Client: The site I'm looking at has a methionine on a strand, among valines and isoleucines, with arginines nearby. It belongs to probable small nuclear ribonucleoprotein G from Mesangiospermae, and the binder is an antibody Fv.

Target: MSTSGQPPALKKYMDKQLQINLKANRMIVGTLRGFDQFMNLVVDNTVEVNGNEKNDIGMVVIRGNSVVTVEALEPVVNRIG

Starting design: VH: QVQLVQSGAEVKKPGSSVKVSCKASGGSLYLSLVSWVRQAPGQGLEWMGWIIQVVGLTNYAQKFQGRVIITADESSNTAYMELNSLKSEDTAVYYCAKEDNSEDDEIPTFSSYWFGIWGQGTMVTVSS VL: DIVLTQTPLSLPVSLGDQASISCRSSQSLLKSNGKKSLHWYLQKPGQSPKLLIYKTSNRASGVPDRFSGSGSGTDFTLKISRVEAEDLGVYFCSQASGFYQLTFGAGTKLELK

Structure prediction before any mutation:
Amino acid sequence: MSTSGQPPALKKYMDKQLQINLKANRMIVGTLRGFDQFMNLVVDNTVEVNGNEKNDIGMVVIRGNSVVTVEALEPVVNRIG
Amino acid sequence: QVQLVQSGAEVKKPGSSVKVSCKASGGSLYLSLVSWVRQAPGQGLEWMGWIIQVVGLTNYAQKFQGRVIITADESSNTAYMELNSLKSEDTAVYYCAKEDNSEDDEIPTFSSYWFGIWGQGTMVTVSS
Amino acid sequence: DIVLTQTPLSLPVSLGDQASISCRSSQSLLKSNGKKSLHWYLQKPGQSPKLLIYKTSNRASGVPDRFSGSGSGTDFTLKISRVEAEDLGVYFCSQASGFYQLTFGAGTKLELK
């Protein structure tokens, strides 16, 4: 399930494992630990996937303008409110 | 070029608290990881904790958990370290340090955490 | 907790000597792609620490090429091909590849004989 470009939509992804596609055809998988209104992300336990290679890159800050898509890799719970 | 300027030296009594400031100029701390590191006289470097300001995420060394509070103020571009319940063994120079991000424009990484920019240090002396 | 053990703790030299400082990690620092997360700092008397080598072997800006870093896994080395007076001080290794934890070695004092 992919989402992008809307900071309020990211609340449901907190502490969830996400696939994040970035500019330059790059892709990472990691756990969302925080975000701001500009879609800057803090992601933990992050792996960059490059073909068959998977590189552990730890905790990262991702600039909002580098994010193309965000997809949850586990179920997310919508709040009624 | 980012520079970090810390508050001046302090003399404190045991049991009190100290709050050291670390003001950045020449760049924002907002997307940065800032660590606090201390050095007792004649001793090595001891990491105390860090903050990632953009989301307010903190992490403290176990030794200081419960006594240290690291905060930041975006409007003043300043990070702070407060150490409570001071003891004589807390006498040290306290440094703030900013992580240099990788040159990777898409994925600036903190996974290696090296610090290219250090404050000048703040001597805190705890004595009766 | 990852412990960094530096040897020697004191390294007396004459100017012009080669110098070698070891840092051993209690756990492997090797990432899945072979990259390393060990860094070196030099603290001259009365100064803040200054970054010398990052990611095992990369010299920080302005660091002379007589400094080189190497190693992988648990064993890392900083070498100085010809010690100069400005190189005297305390050298610290550091790492952060453990989850959120930063640690420093105890330091190696490079000093004149």

How does the antibody sit?

Consultant: Every structure and binding effect here is a prediction, plausible but unmeasured. Numbering is sequential along each chain; antibody residues are marked heavy or light, and the rest are the target's. CDR-H3 runs along the strand carrying Met59 and Val61, pairing backbone to backbone. CDR-H2 covers Gly34, Phe35 and Val42, while light Tyr100 hydrogen-bonds to Asp44.

Client: What happens with phenylalanine in place of heavy Leu31, leucine in place of heavy Ser111, lysine in place of light Ser32 and glutamine in place of light Phe99?

Consultant: This variant is predicted to bind more tightly and becomes the best design so far. Heavy Ser111 hydrogen-bonded to the Ile57 backbone; leucine pairs with the Met59 backbone and lies against Met59 and Val61, suitably greasy partners. Heavy Phe31 keeps the Asn40 contact and adds Arg63. Neither new light residue holds the target, so the heavy edits are the likelier contributors.

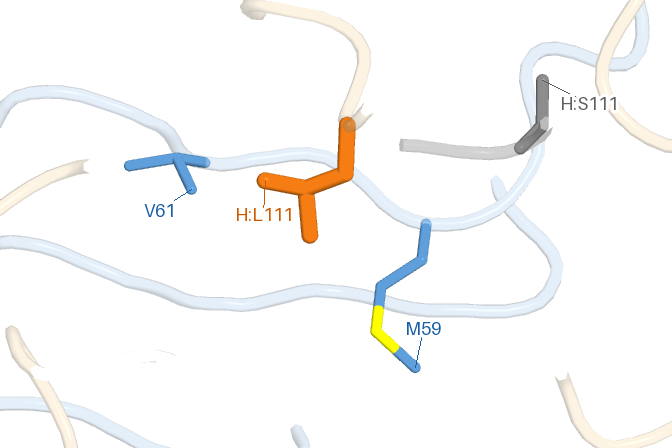
Leucine in place of heavy Ser111 near target Met59 and Val61, with the old side chain gray, the new orange and the target blue. Here and below, any dashes link polar atoms that lie close in one sampled model; the text goes by what most predictions agree on, which may be fewer bonds.

Client: On that design, what about aspartate in place of heavy Glu106, glycine in place of heavy Ile107 and alanine in place of heavy Trp114?

Consultant: Predicted binding is tighter, so these edits carry forward too. Heavy Asp106 hydrogen-bonds to Asn65, where glutamate had no lasting partner. Glycine gives up isoleucine's contacts with Arg63 and Ser66, while neighboring heavy Pro108 settles against Leu22 and Arg26. Heavy position 114 makes no steady contact either way. A more pliable loop may help, but no edit is isolated.

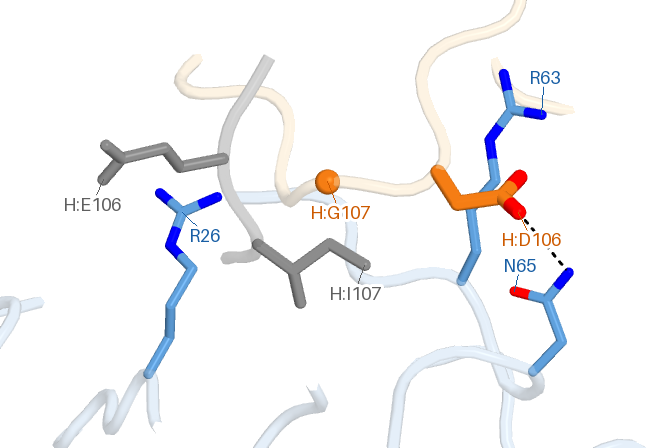
Aspartate in place of heavy Glu106 and glycine in place of heavy Ile107, with target Arg26, Arg63 and Asn65.

Client: And tyrosine in place of heavy Phe31, asparagine in place of heavy Asp106, leucine in place of light Asn33 and alanine in place of light Gly34?

Consultant: Predicted binding hardly changes, and the best design so far stands. Heavy Tyr31 keeps Arg63 but loses Asn40, heavy Asn106 drops the Asn65 bond, and light Leu33 keeps Ile57 but loses Asn55. Those lost contacts seem dispensable.

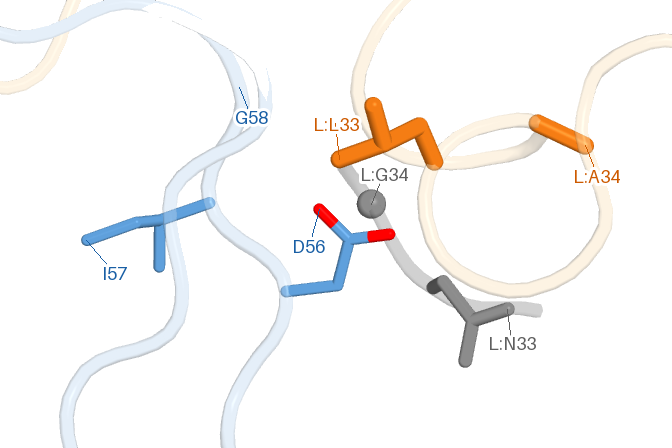
Leucine in place of light Asn33 and alanine in place of light Gly34, with target Asp56, Ile57 and Gly58.

Client: How about threonine in place of heavy Val55, leucine in place of heavy Tyr113 and glutamate in place of light Tyr100?

Consultant: That variant is predicted to bind more weakly and is set aside. Light Tyr100 bonded to Asp44 and covered Met59; glutamate does neither, and its charge may be unwelcome near Asp44. Heavy Thr55 trades Gly34 and Phe35 for Arg33. The whole antibody also shifts, which blurs the cause.

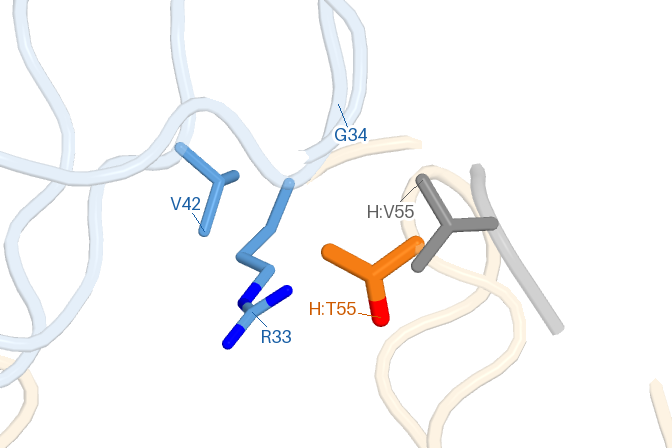
Threonine in place of heavy Val55, with target Arg33, Gly34 and Val42.

Client: What about isoleucine in place of heavy Val54, valine in place of heavy Leu57 and phenylalanine in place of heavy Tyr113?

Consultant: Binding is expected to be weaker. Heavy Ile54 meets Asn40 as valine did, and heavy position 113 still just grazes Met59. The shorter heavy Val57 no longer reaches Met59, and heavy Asp106 loses Asn65, but these changes don't clearly explain the result.

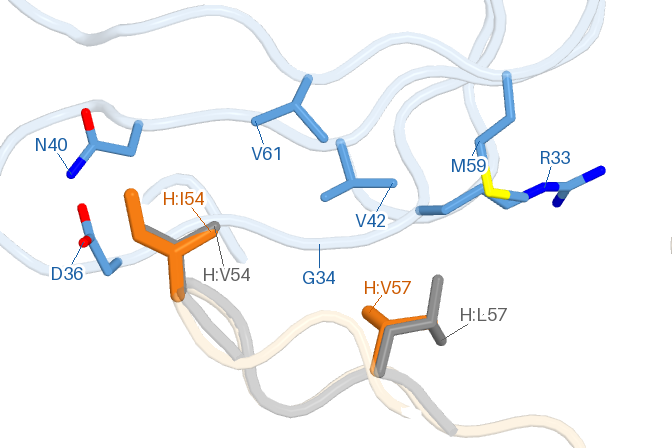
Isoleucine in place of heavy Val54 and valine in place of heavy Leu57, with target Asn40, Val42 and Met59.

Client: Suppose we put arginine in place of heavy Phe31, methionine in place of heavy Phe110 and valine in place of light Lys35?

Consultant: The prediction is about level, so nothing is kept. Heavy Arg31 lies against Val61 and Arg63, its long chain perhaps offsetting the like charges. Heavy Met110 exchanges Ile28 and Val60 for Ile57, another hydrophobic partner. Light Val35 loses only a faint touch on Ile57.

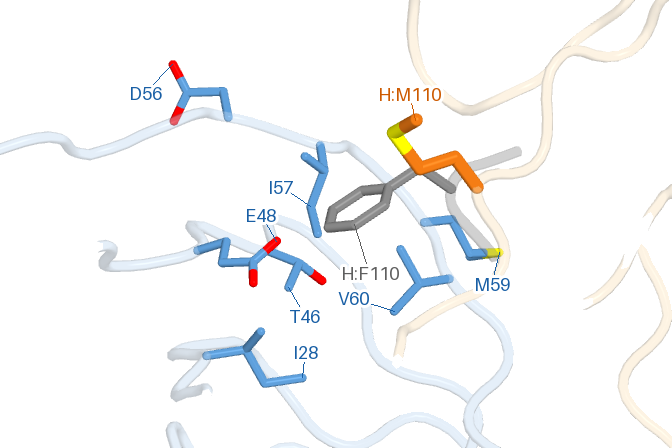
Methionine in place of heavy Phe110, with target Ile28, Ile57 and Val60.

Client: What of valine in place of heavy Pro108, tyrosine in place of heavy Phe110 and phenylalanine in place of light Gln99?

Consultant: The variant is predicted to bind more tightly and is now the best design so far. Heavy Tyr110 rests against Ile57 and Val60 and hydrogen-bonds to Arg26, which phenylalanine's ring cannot do. Heavy Val108 meets Val60, whereas proline met Leu22, Arg26 and Ile28. Salt bridges also form from heavy Glu103 to Arg63 and heavy Asp104 to Arg26, so the loop as a whole may fit better. Light Phe99, the original residue, makes no steady contact.

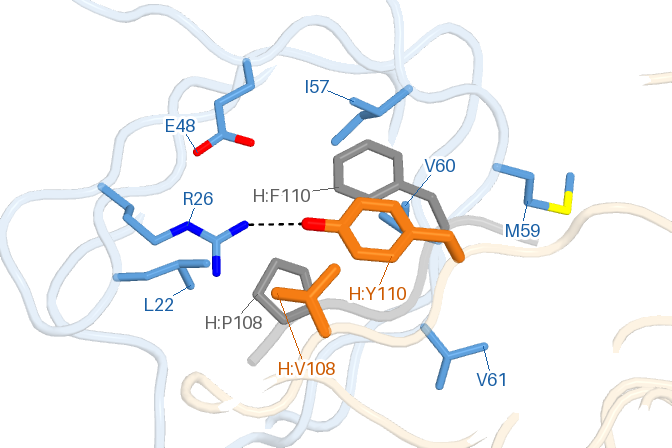
Tyrosine in place of heavy Phe110 and valine in place of heavy Pro108, with target Arg26, Ile57 and Val60.

Client: From there, what about phenylalanine in place of heavy Leu57, glutamine in place of heavy Glu103 and serine in place of light Asn33?

Consultant: Weaker binding is predicted. Heavy Phe57 gains contact with Arg33 and Met59, but neutral heavy Gln103 touches Arg63 without a salt bridge, and light Ser33 mostly withdraws from Asp56. Which change matters is unclear.

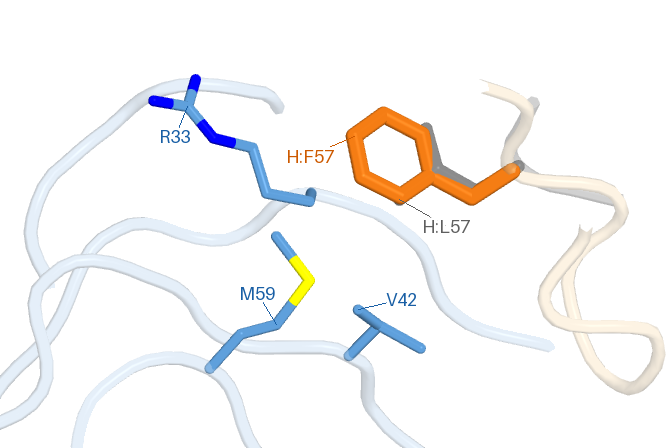
Phenylalanine in place of heavy Leu57, with target Arg33, Val42 and Met59.

Client: And tryptophan in place of heavy Phe31, glutamine in place of heavy Ile52 and glutamine in place of heavy Leu111?

Consultant: This one is predicted to bind more weakly. Heavy Trp31 keeps the old contacts and adds Val61. Heavy Gln52 leaves Val42 for Val61, and heavy Gln111 keeps its backbone bond to Met59 but loses Val61. Polar amides probably suit this hydrophobic patch poorly.

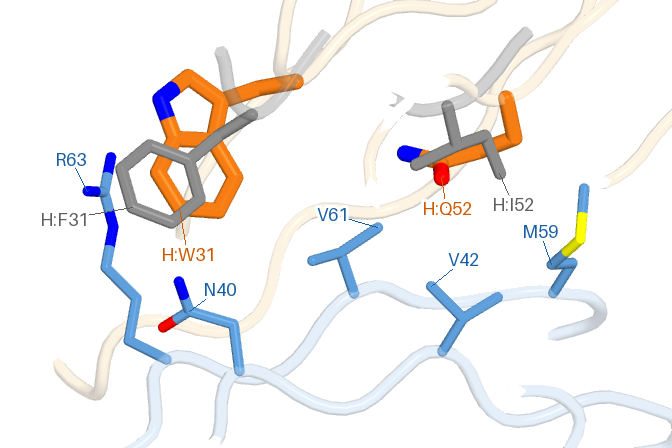
Tryptophan in place of heavy Phe31 and glutamine in place of heavy Ile52, with target Asn40, Val42, Val61 and Arg63.

Client: How does it fare with leucine in place of heavy Val55, tyrosine in place of heavy Glu103 and asparagine in place of heavy Tyr110?

Consultant: Predicted binding weakens. Heavy Leu55 spreads onto Asp36 and Asn40, while heavy Tyr103 loses Arg63, which heavy Asp104 takes up instead of Arg26. Heavy Asn110 loses the Arg26 bond and only brushes Ile57 and Val60; it may be too small and polar to cover them.

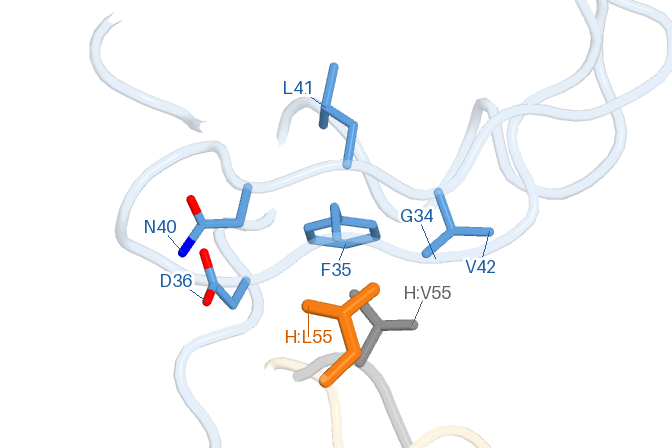
Leucine in place of heavy Val55, with target Gly34, Phe35, Asp36, Asn40 and Val42.

Client: What about asparagine in place of heavy Val54, threonine in place of heavy Glu103, tyrosine in place of heavy Gly107 and alanine in place of heavy Thr109?

Consultant: It is predicted to bind far more weakly. Heavy Asn54 loses Asn40 and heavy Thr103 loses Arg63, though heavy positions 107 and 109 keep their backbone bonds. The new tyrosine presses against Lys23, Ala24, Arg26 and Ser66, while heavy Asp104 and Asp106 lose their salt bridges to Arg26 and heavy Asp105 gains one. The ring may be crowding the acidic loop.

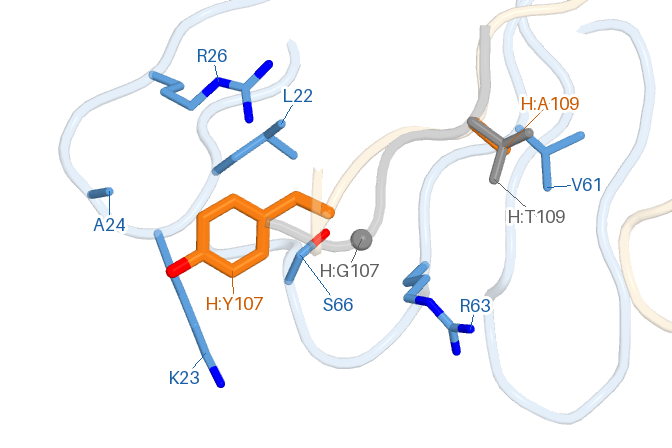
Tyrosine in place of heavy Gly107 and alanine in place of heavy Thr109, with target Lys23, Ala24, Arg26, Val61 and Ser66.

Client: And glutamate in place of heavy Phe31, glutamine in place of heavy Val108, methionine in place of heavy Leu111 and histidine in place of light Tyr100?

Consultant: Much weaker binding is predicted, and the contacts don't explain it well. Heavy Glu31 loses Asn40 but forms a salt bridge with Arg63; heavy Met111 and light His100 preserve the old contacts. Heavy Gln108 puts a polar group against Leu22 and Val60, a possible cost.

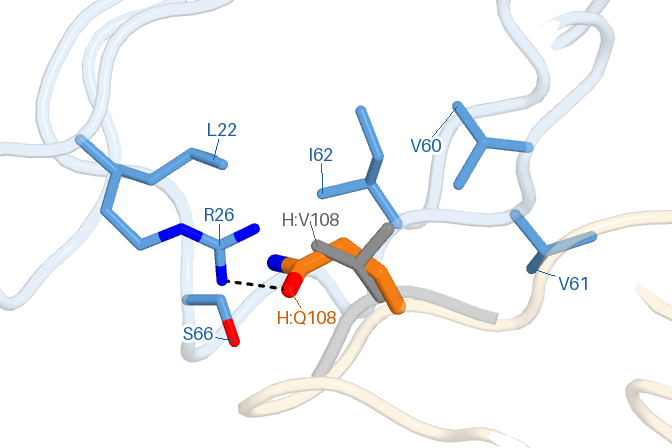
Glutamine in place of heavy Val108, with target Leu22 and Val60.

Client: What comes of proline in place of heavy Gln53, threonine in place of heavy Val55 and alanine in place of heavy Leu57?

Consultant: Binding is expected to stay about the same. Heavy position 53 stays clear of the target, and heavy Ala57 replaces a residue that by now makes only faint contact. Here heavy Thr55 keeps Gly34, Phe35 and Val42, suggesting that a valine-like shape can suffice. Light Tyr100 loses Asp44, while light Phe99 gains Arg33 and Met59.

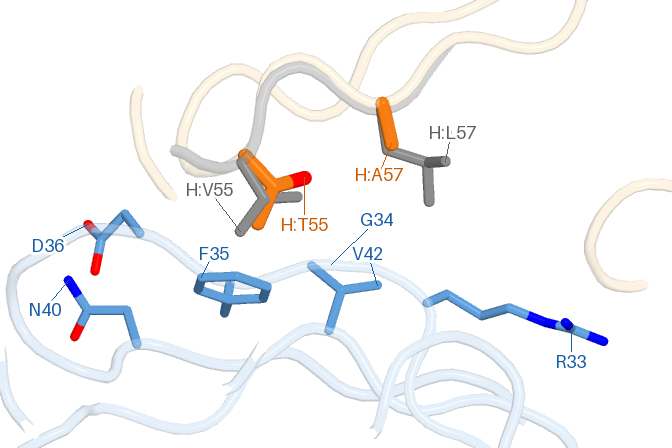
Threonine in place of heavy Val55 and alanine in place of heavy Leu57, with target Arg33, Gly34, Phe35 and Val42.

Client: How about phenylalanine in place of heavy Glu103, tyrosine in place of heavy Asp106 and histidine in place of light Tyr100?

Consultant: There is no real change in predicted binding. Both heavy edits sacrifice salt bridges, but heavy Phe103 lies against Val61 and Arg63, and heavy Tyr106 against Ala24 and Arg26. Rings beside arginines may compensate. Light His100 again keeps Asp44 and Met59, so it is an unlikely cause of the earlier large drop.

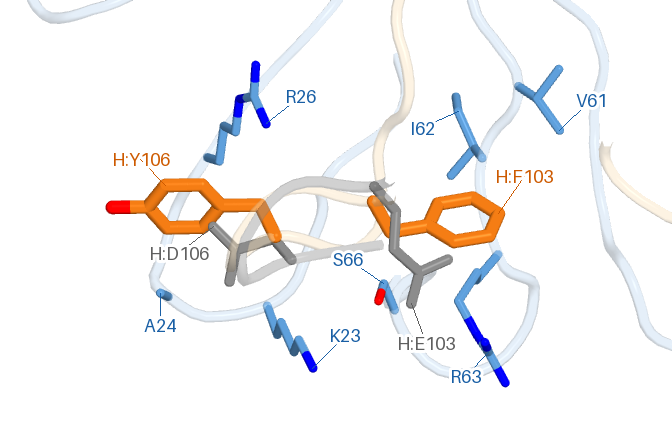
Tyrosine in place of heavy Asp106 and phenylalanine in place of heavy Glu103, with target Ala24, Arg26, Val61 and Arg63.

Client: And lysine in place of heavy Glu103, isoleucine in place of heavy Asp106, arginine in place of heavy Tyr110 and threonine in place of light Tyr100?

Consultant: This variant is predicted to bind about as tightly. Heavy Lys103 still touches Arg63, and heavy Ile106 meets Leu22 and Arg26, with heavy Asp105 supplying a salt bridge to Arg26. Heavy Arg110 retains only Ile57, and light Thr100 loses Asp44 and Met59. The contacts don't explain such tolerance, but none of the replaced side chains looks indispensable.

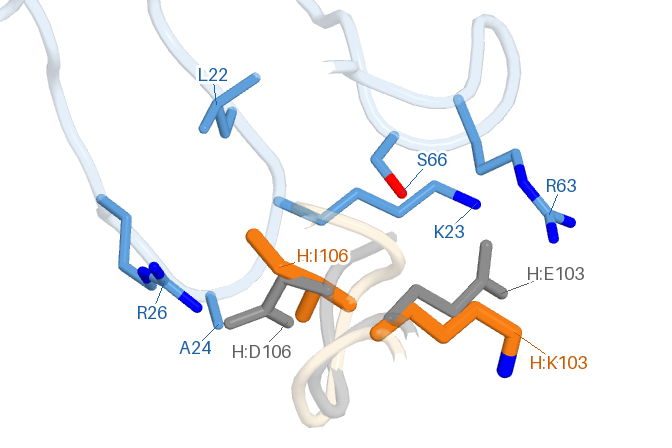
Isoleucine in place of heavy Asp106 and lysine in place of heavy Glu103, with target Leu22, Arg26 and Arg63.

Client: What about phenylalanine in place of heavy Tyr30, lysine in place of heavy Phe31, isoleucine in place of heavy Val55 and histidine in place of heavy Leu57?

Consultant: It is predicted to bind more weakly. Heavy Lys31 brings positive charge near Arg63 without the packing that phenylalanine or arginine offered, a plausible penalty. Heavy Ile55 adds Asp36, while heavy positions 30 and 57 contribute little before or after.

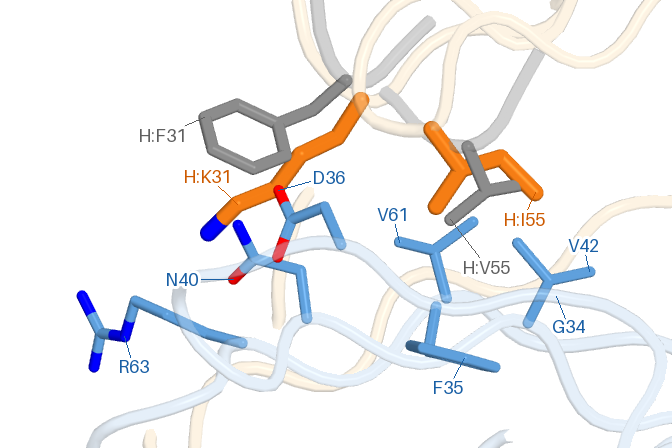
Isoleucine in place of heavy Val55 and lysine in place of heavy Phe31, with target Asp36, Asn40, Val42 and Arg63.

Client: Which design comes out best?

Consultant: The variant that introduced heavy Val108 and Tyr110. It also carries heavy Phe31, Asp106, Gly107, Leu111 and Ala114, and light Lys32. Its interface is confidently modelled, and it is predicted to bind far more tightly than the start.

Final design: VH: QVQLVQSGAEVKKPGSSVKVSCKASGGSLYFSLVSWVRQAPGQGLEWMGWIIQVVGLTNYAQKFQGRVIITADESSNTAYMELNSLKSEDTAVYYCAKEDNSEDDDGVTYLSYAFGIWGQGTMVTVSS VL: DIVLTQTPLSLPVSLGDQASISCRSSQSLLKKNGKKSLHWYLQKPGQSPKLLIYKTSNRASGVPDRFSGSGSGTDFTLKISRVEAEDLGVYFCSQASGFYQLTFGAGTKLELK

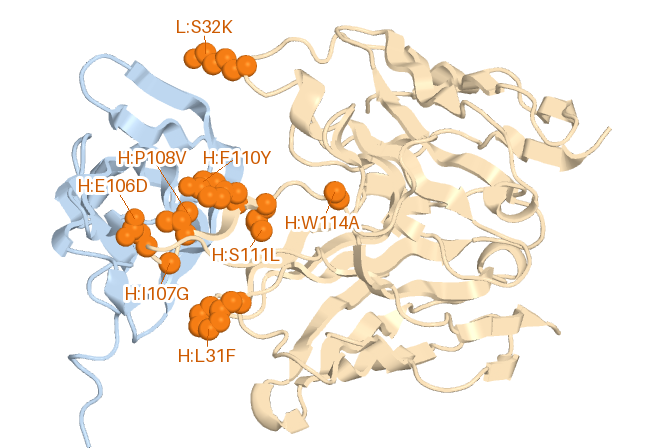
The final complex, target pale blue and binder pale orange, with side chains that differ from the start as orange spheres.

Client: So what does this target want?

Consultant: The predictions favor a CDR-H3 whose backbone pairs with Met59, Val61 and Arg63 through heavy positions 111, 109 and 107. Around it they favor hydrophobic cover: heavy Leu111 over Met59 and Val61, heavy Val108 on Val60, heavy Tyr110 spanning Ile57, Val60 and Arg26, and heavy Ile52 on Val42. Heavy position 55 suits a small branched residue, and heavy position 31 an aromatic beside Arg63. Acids at heavy 103, 104 and 106 complement the arginines, though 103 and 106 accept other residues that keep contact. Light position 100 takes tyrosine or histidine against Asp44 and Met59.

Since edits came in groups, the warnings are inferences. The predictions disfavor polar amides at heavy 52, 54, 108, 110 and 111, a bulky ring at heavy 107, lysine or glutamate at heavy 31, and glutamate at light 100.